# Redesigning a nanobody against a Bacteroidota cytochrome c

The target was cytochrome c from Bacteroidota, possibly a single domain of it: MKISFLKSSPLLLAAAFAALSFSAPGDPWIVPEKNAKMPNPVKSSPASIADGKALWAKNCQSCHGKAGEGDGSKAAQLKTQPPNFTSADFQKQTDGALFYKTSEGRNDMPSFKKKLPDAEDIWNLVNYMRTFKK

The starting binder was a 118-residue nanobody: EVQLVESGGGLVQPGGSLRLSCAASGYTLSIYVMGWYRQAPGKGREFVAAINIKGIASYADSVKGRFTISRDNSKNTVYLQMNSLRAEDTAVYYCAARSRERGIWAYWGQGTQVTVSS

Predicted starting complex, target first:
């Protein structure tokens, strides 16, 4: 009896590594659990929201829209449609996940960790993003 | 499945104009973000123009002021009006639509050739 299929176990391991494919535009945006669970250290106050609104207008609105509907003046030329921040599905994300995505960026969404090196600025943006919730 | 068909390409002299059309069968284009891309020989596909479902348009810098994207939902058609054409506008022009599910440019036409030469 031939047992050559048992020797194919290394090929199955290689196939498993091949299944670790690279993300394409439109794939789910995976946030590490550690980052998703990070608590927001900035209280959502009128001052925080005002600072976040100013940063939104300067850095985010051209793609995400004034009201966060994904309809900014540059949105149509992106490879992927910006999300609708007013949706319940978007707002289910944790503050840590929103902070991570804003800080790290992906594809057409730029990284803001260098442009906004004060982490409080990104937390103020997160607090402002919550004001789009219907 | 969305099937996009471009028309209106051709040979034109520098400074001339063409109007490209993009129509679909089986789907209503009014609910899609629509765009035009182009590809010159030996180059990658490049963004030209797009229009969202609210009618907000955007353009590549190289075509601003010369090209106008529009949609006519009653005719289920998207247009690209190309004025002041230059030799560097020579390319195959593709109509595209964003997938509603993933938000990517998922649906493409076969393309129409635009040649600008004297």
């Amino acid at each position: 009896m031939k047992i050559s299929f048992l020797k194919s176990s290394p090929l199955l391991l290689a196939a498993a590594f091949a299944a670790l494919s690279f993300s394409a535009p439109g794939d789910p945006w995976i946030v590490p659990e550690k980052n998703a669970k990070m608590p927001n250290p900035v209280k959502s106050s009128p001052a925080s929201i005002a600072d976040g609104k100013a940063l939104w207008a300067k850095n985010c609105q051209s793609c995400h829209g004034k009201a966060g509907e994904g309809d900014g003046s540059k949105a149509a030329q992106l490879k992927t449609q910006p999300p609708n921040f007013t949706s319940a599905d978007f707002q289910k994300q944790t503050d840590g996940a929103l902070f991570y995505k804003t800080s790290e960026g992906r594809n057409d969404m730029p990284s803001f960790k260098k442009k906004l090196p004060d982490a409080e600025d990104i937390w103020n943006l997160v607090n402002y993003m919550r004001t789009f919730k219907k | 499945e969305v099937q996009l068909v471009e028309s209106g390409g051709g040979l034109v002299q520098p400074g001339g104009s063409l109007r490209l059309s993009c129509a679909a069968s089986g789907y209503t284009l009014s609910i899609y973000v629509m765009g035009w891309y182009r590809q010159a020989p030996g180059k990658g596909r490049e963004f030209v123009a797009a229009i969202n479902i609210k009618g907000i348009a955007s353009y590549a810098d190289s075509v601003k002021g010369r090209f106008t994207i529009s949609r006519d939902n009653s005719k289920n058609t998207v247009y690209l009006q190309m004025n002041s054409l230059r030799a560097e506008d020579t390319a195959v022009y593709y109509c595209a639509a964003r997938s509603r599910e993933r938000g990517i440019w998922a649906y493409w036409g076969q393309g129409t050739q635009v040649t600008v030469s004297s």

Numbering runs sequentially along each chain, rather than following an antibody scheme. Every structure and effect on binding here came from computation, not experiment.

The site comprised the target's E69–N84 stretch, mostly loop but helical at A75–Q77, and a separate loop around P25 and G26. Initially, binder F47 in the framework and A50 in CDR2 rested against the helix, while K54 formed salt bridges with target E69 and D71. CDR3 hydrogen-bonded to the target's backbone through R98, R102, G103 and W105.

Each candidate was compared with the parent sequence, meaning the best design up to that point.

## Candidate 1: S58Q/G103Y

The predicted effect of S58Q/G103Y on binding was strongly negative. Binder S58 in CDR2 had grazed target S73, A76 and Q77, while G103 shared a backbone hydrogen bond with target Q81. The candidate had no reliable pose. Either larger side chain might have crowded the interface.

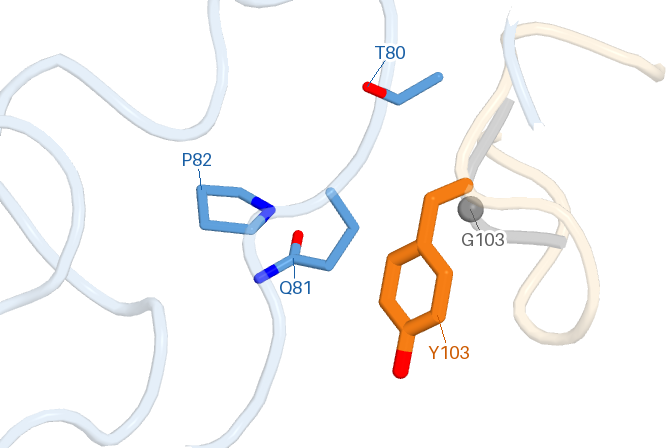
G103Y laid onto the parent's pose, with the old residue gray, the new one orange and target T80, Q81 and P82 blue. Throughout, dashed lines are the polar contacts of just the one model drawn; the text counts only contacts that most of the models share.

## Candidate 2: R102G/G103R

Variant R102G/G103R, modelled against the target, showed a large loss in affinity. Moving the arginine one step along CDR3 removed the side chain that had paired with target D27 and replaced the flexible glycine bonded to target Q81. No dependable pose emerged to show which mattered more.

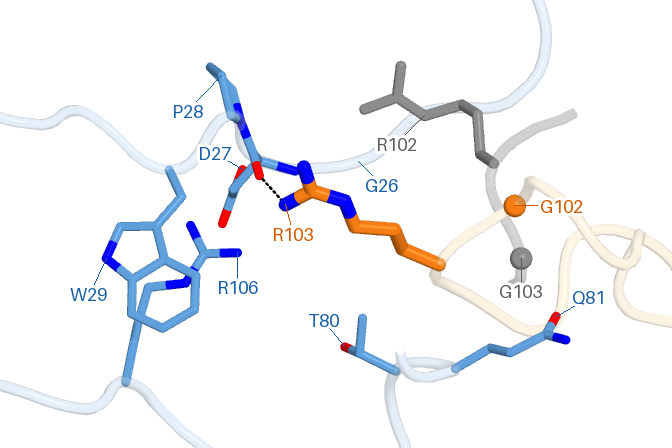
R102G/G103R with target G26–W29, T80, Q81 and R106.

## Candidate 3: A50M/Y59F

In the modelled complex, A50M/Y59F sharply reduced affinity. In CDR2, A50 had nestled against target A76, and Y59 had only brushed target Q77. Methionine may have been too long for the alanine's space, but the binder's placement was uncertain, and losing the tyrosine hydroxyl could also have mattered.

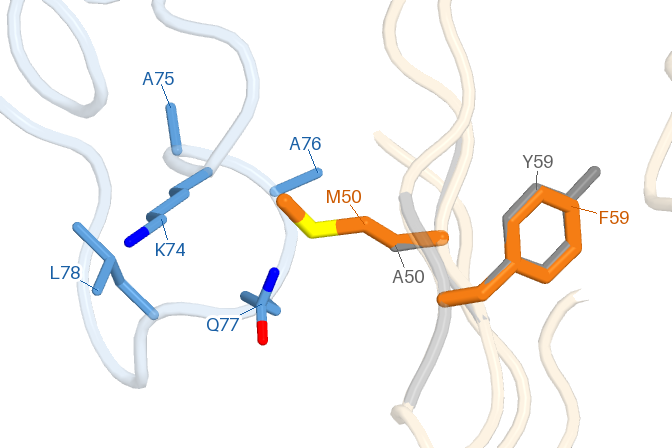
A50M/Y59F laid onto the parent's pose beside target K74–L78.

## Candidate 4: S58N/R98H

Introducing S58N/R98H greatly lowered predicted affinity. Binder S58 had made only light contact, but R98 had hydrogen-bonded to the backbone of target A75, A76, L78 and T80. Arginine's long reach and multiple hydrogen-bond donors suit exposed backbone carbonyls. Histidine probably could not substitute, although there was no trustworthy pose to check.

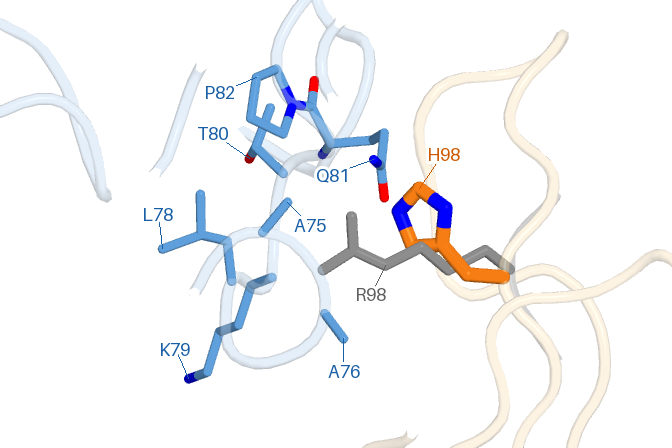
R98H with target A75, A76 and L78–P82.

## Candidate 5: R102P/G103T

The computed effect of R102P/G103T on binding was heavily negative. Binder R102 had engaged target G26 and D27, and G103 had bonded to target Q81. The new contacts could not be established. Proline and branched threonine both restrict a backbone, so they may have bent CDR3 out of shape.

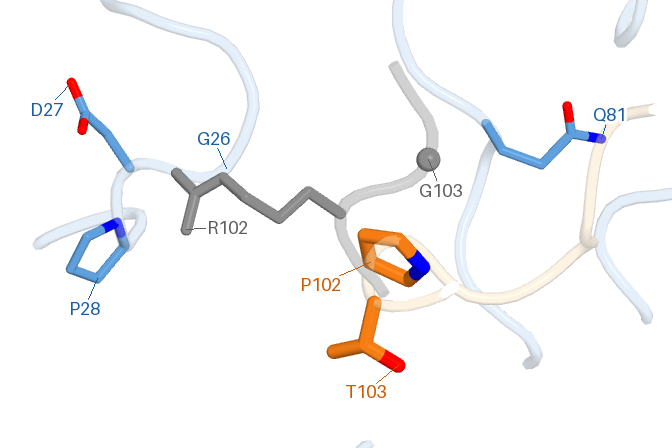
R102P/G103T with target G26, D27, P28 and Q81.

## Candidate 6: V33F/S58G

Variant V33F/S58G showed a gain in predicted affinity. In CDR1, V33 had scarcely reached target A76 and Q81, whereas F33 packed against target A75 and A76. Small alanine side chains leave room for a flat, nonpolar ring, which plausibly helped. Binder G58 stayed in slight contact with target S73 and A76, and its contribution could not be separated.

Elsewhere, binder Y32 gained packing against target Q81. Binder A50 lost its packing with target A76, and R102 lost both its packing with target G26 and its salt bridge to D27. Both changes were carried forward into the new parent sequence.

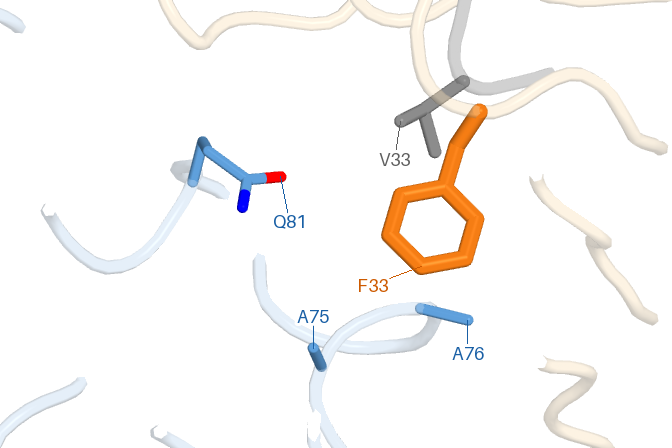
V33F with target A75, A76 and Q81.

## Candidate 7: Y32V/A57H

For the binder in complex with the target, Y32V/A57H was predicted to enhance affinity greatly. V32 in CDR1 lay against target Q81, as the tyrosine had. H57 in CDR2 skimmed target A76 as well as S73, which the alanine had already brushed.

Those contacts alone hardly explained so large a gain. However, binder A50 regained its packing with target A76, and R98 settled against target L78 while losing its hydrogen bond to A76, suggesting a subtly better overall fit. Both changes joined the parent sequence.

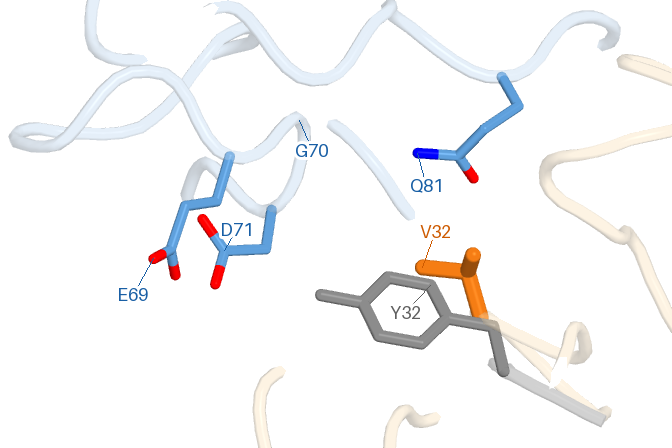
Y32V with target E69, G70, D71 and Q81.

## Candidate 8: G103D/W105S

Introducing G103D/W105S into CDR3 lowered computed affinity steeply. W105 had hydrogen-bonded to the backbone of target L78 and leaned on K79, whereas serine made no lasting contact. D103 lost the backbone bond to target Q81 and merely grazed P25 and G26.

The pose shifted, removing the packing of binder R98 with target L78 and of binder I104 with target P25. Binder R102 gained a backbone bond to target G26 but approached target R106, a probably repulsive pairing.

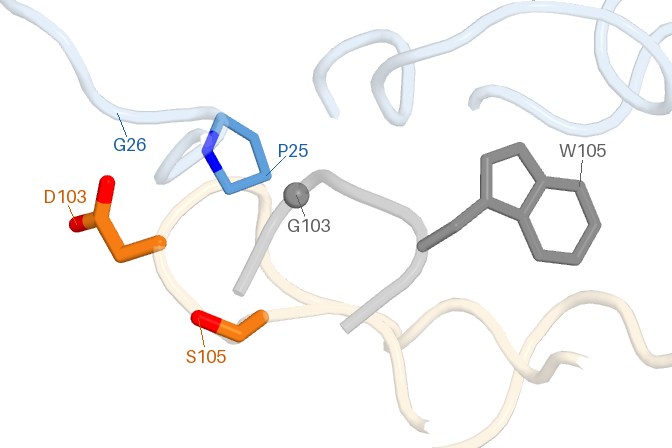
G103D/W105S with target P25 and G26, the parent binder laid onto the new pose.

## Candidate 9: F33H/K54G

The effect of F33H/K54G on predicted binding was strongly negative. The pair put a more polar ring where F33 had covered target A75 and A76, and removed the positive charge facing target E69 and D71. Either could account for the loss, but no convincing pose was found.

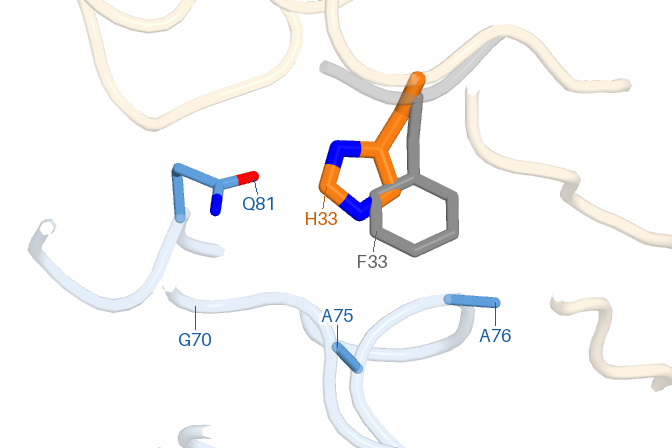
F33H laid onto the parent's pose beside target G70, A75, A76 and Q81.

## Candidate 10: N52Y/Y59W

Modelled against the target, N52Y/Y59W suffered a large loss in affinity. Both CDR2 residues had made only glancing contact, N52 with target D71 and Y59 with target Q77. The candidate could not be placed reliably. Perhaps those light contacts did not mean there was room for bigger side chains.

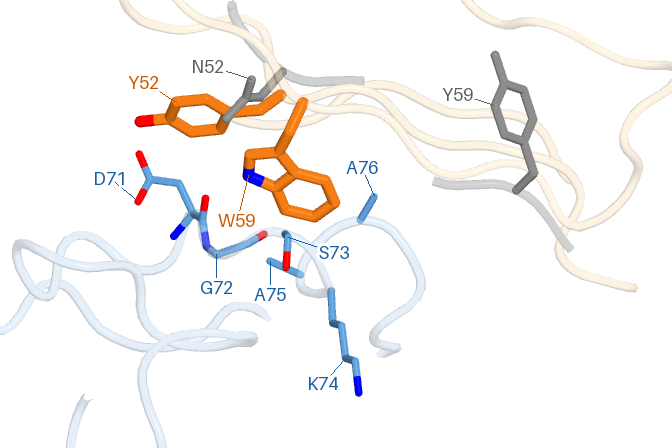
N52Y/Y59W laid onto the parent's pose beside target D71–A76.

## Candidate 11: F33V/G103R

In the computed complex, F33V/G103R was a strongly affinity-reducing pair. Restoring valine removed the ring from target A75 and A76, while arginine added bulk and charge where glycine had bonded to target Q81. Both were plausible liabilities, though the resulting pose was too uncertain to interpret.

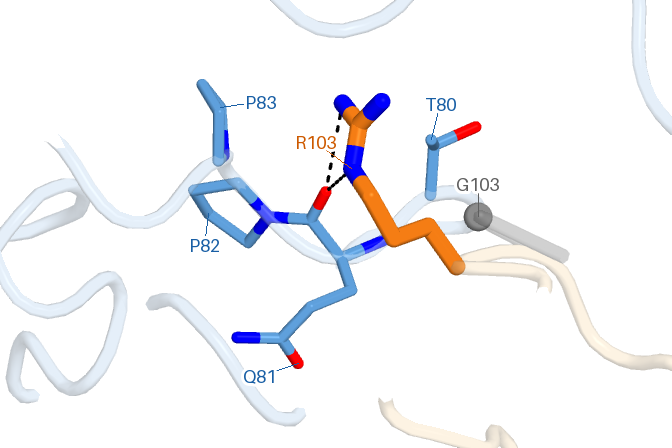
G103R with target T80–P83.

## Candidate 12: A50T/G103A

Introducing A50T/G103A lowered expected affinity by a wide margin. These were modest enlargements of binder residues facing target A76 and Q81, respectively, yet no credible pose remained. At least one of the two positions appeared to tolerate very little change.

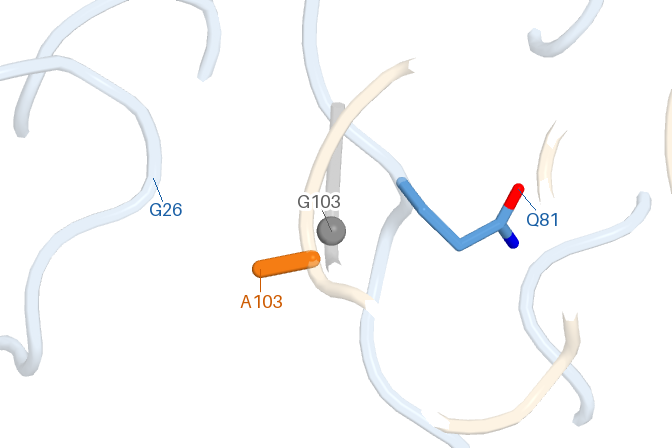
G103A laid onto the parent's pose beside target G26 and Q81.

## Candidate 13: V32I/I104L

The predicted effect of V32I/I104L on binding was negative. I32 in CDR1 still met target Q81, and L104 in CDR3 still met target P25. Binder R98, however, lost its packing with target L78. Small differences in nonpolar shape may have disturbed the fit nearby.

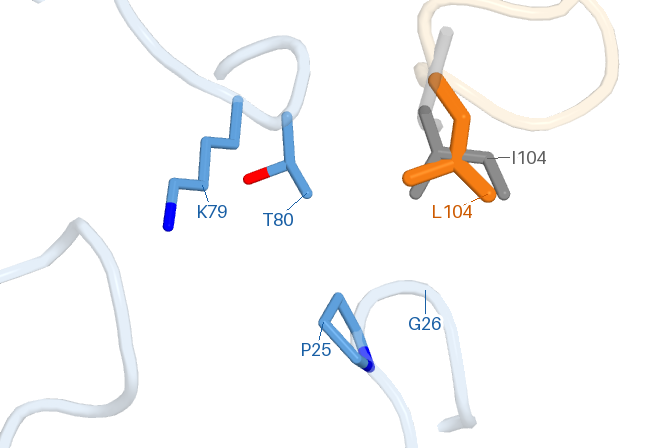
I104L with target P25, G26, K79 and T80.

## Candidate 14: N52D/I104L

Variant N52D/I104L showed a large loss in computed affinity. Binder N52 had sat just within reach of target D71, so aspartate there may have repelled it. Leucine had preserved the contact with target P25 in the previous candidate, which pointed suspicion toward N52D. That change was not isolated, however, and the pose was unresolved.

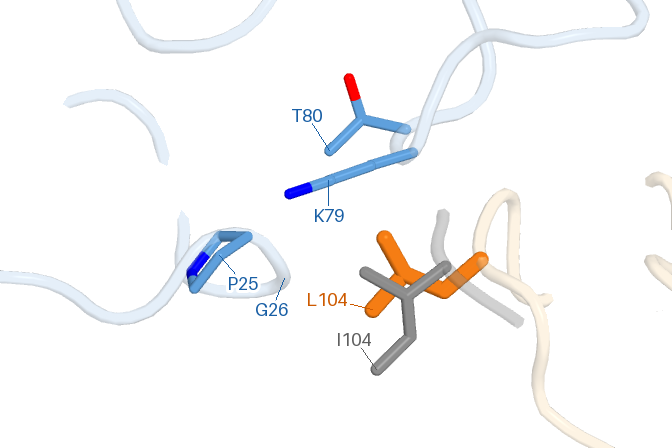
I104L laid onto the parent's pose beside target P25, G26, K79 and T80.

## Candidate 15: R100K/G103I

For the modelled complex, R100K/G103I reduced affinity severely. In CDR3, R100 had lightly touched target E69 and Q81–N84, while lysine held no steady contact. I103 kept the backbone bond to target Q81 and added packing against G26, but binder R98 lost its packing with target L78. Keeping that backbone bond was evidently not enough, and the contacts only partly explained the size of the loss.

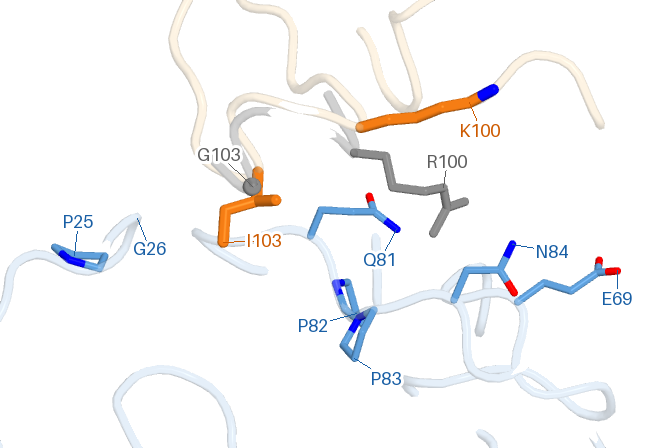
R100K/G103I with target P25, G26, E69 and Q81–N84.

## The final design: Y32V/V33F/A57H/S58G

Candidate 7 was the best design overall: EVQLVESGGGLVQPGGSLRLSCAASGYTLSIVFMGWYRQAPGKGREFVAAINIKGIHGYADSVKGRFTISRDNSKNTVYLQMNSLRAEDTAVYYCAARSRERGIWAYWGQGTQVTVSS

It was predicted to bind far better than the starting nanobody, with moderate confidence in the modelled interface.

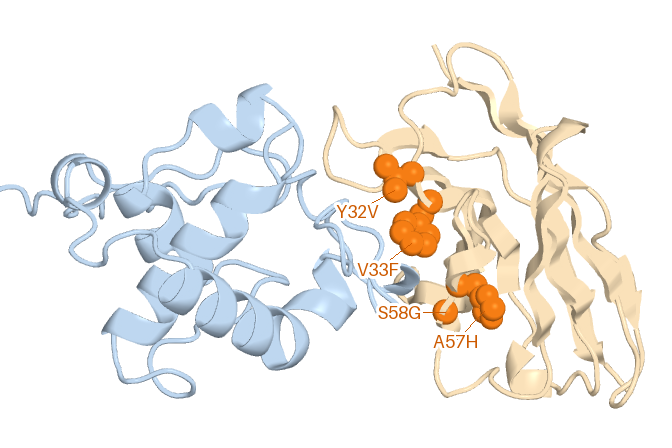
The final complex, with the target pale blue, the binder pale orange and Y32V/V33F/A57H/S58G as orange spheres.

## What this target wants from a binder

The predictions favored a CDR3 that gripped the target's exposed backbone. Binder R98 supplied a long hydrogen-bond donor for target A75, L78 and Q81, and its packing with L78 accompanied the largest gain. Binder W105 offered a large ring to target K79 and a hydrogen bond to L78. Flexible G103 bonded to target Q81, and nonpolar I104 covered target P25.

Around the target's helix, they favored aromatic F33 and F47 alongside a small A50. Compact V32 suited target Q81, while positive K54 matched target E69 and D71, with binder I56 also resting on D71. H57 and G58 arrived in successful pairs, but their own value remained unknown. The salt bridge from binder R102 to target D27 appeared dispensable.

The predictions argued against extra bulk at binder positions 50, 52 and 59, an acid near target D71, and giving up F33, K54, R98 or W105. Every candidate that replaced G103 fared far worse. Because changes always came in pairs, none of these preferences was isolated, but keeping that glycine was the most consistent pattern.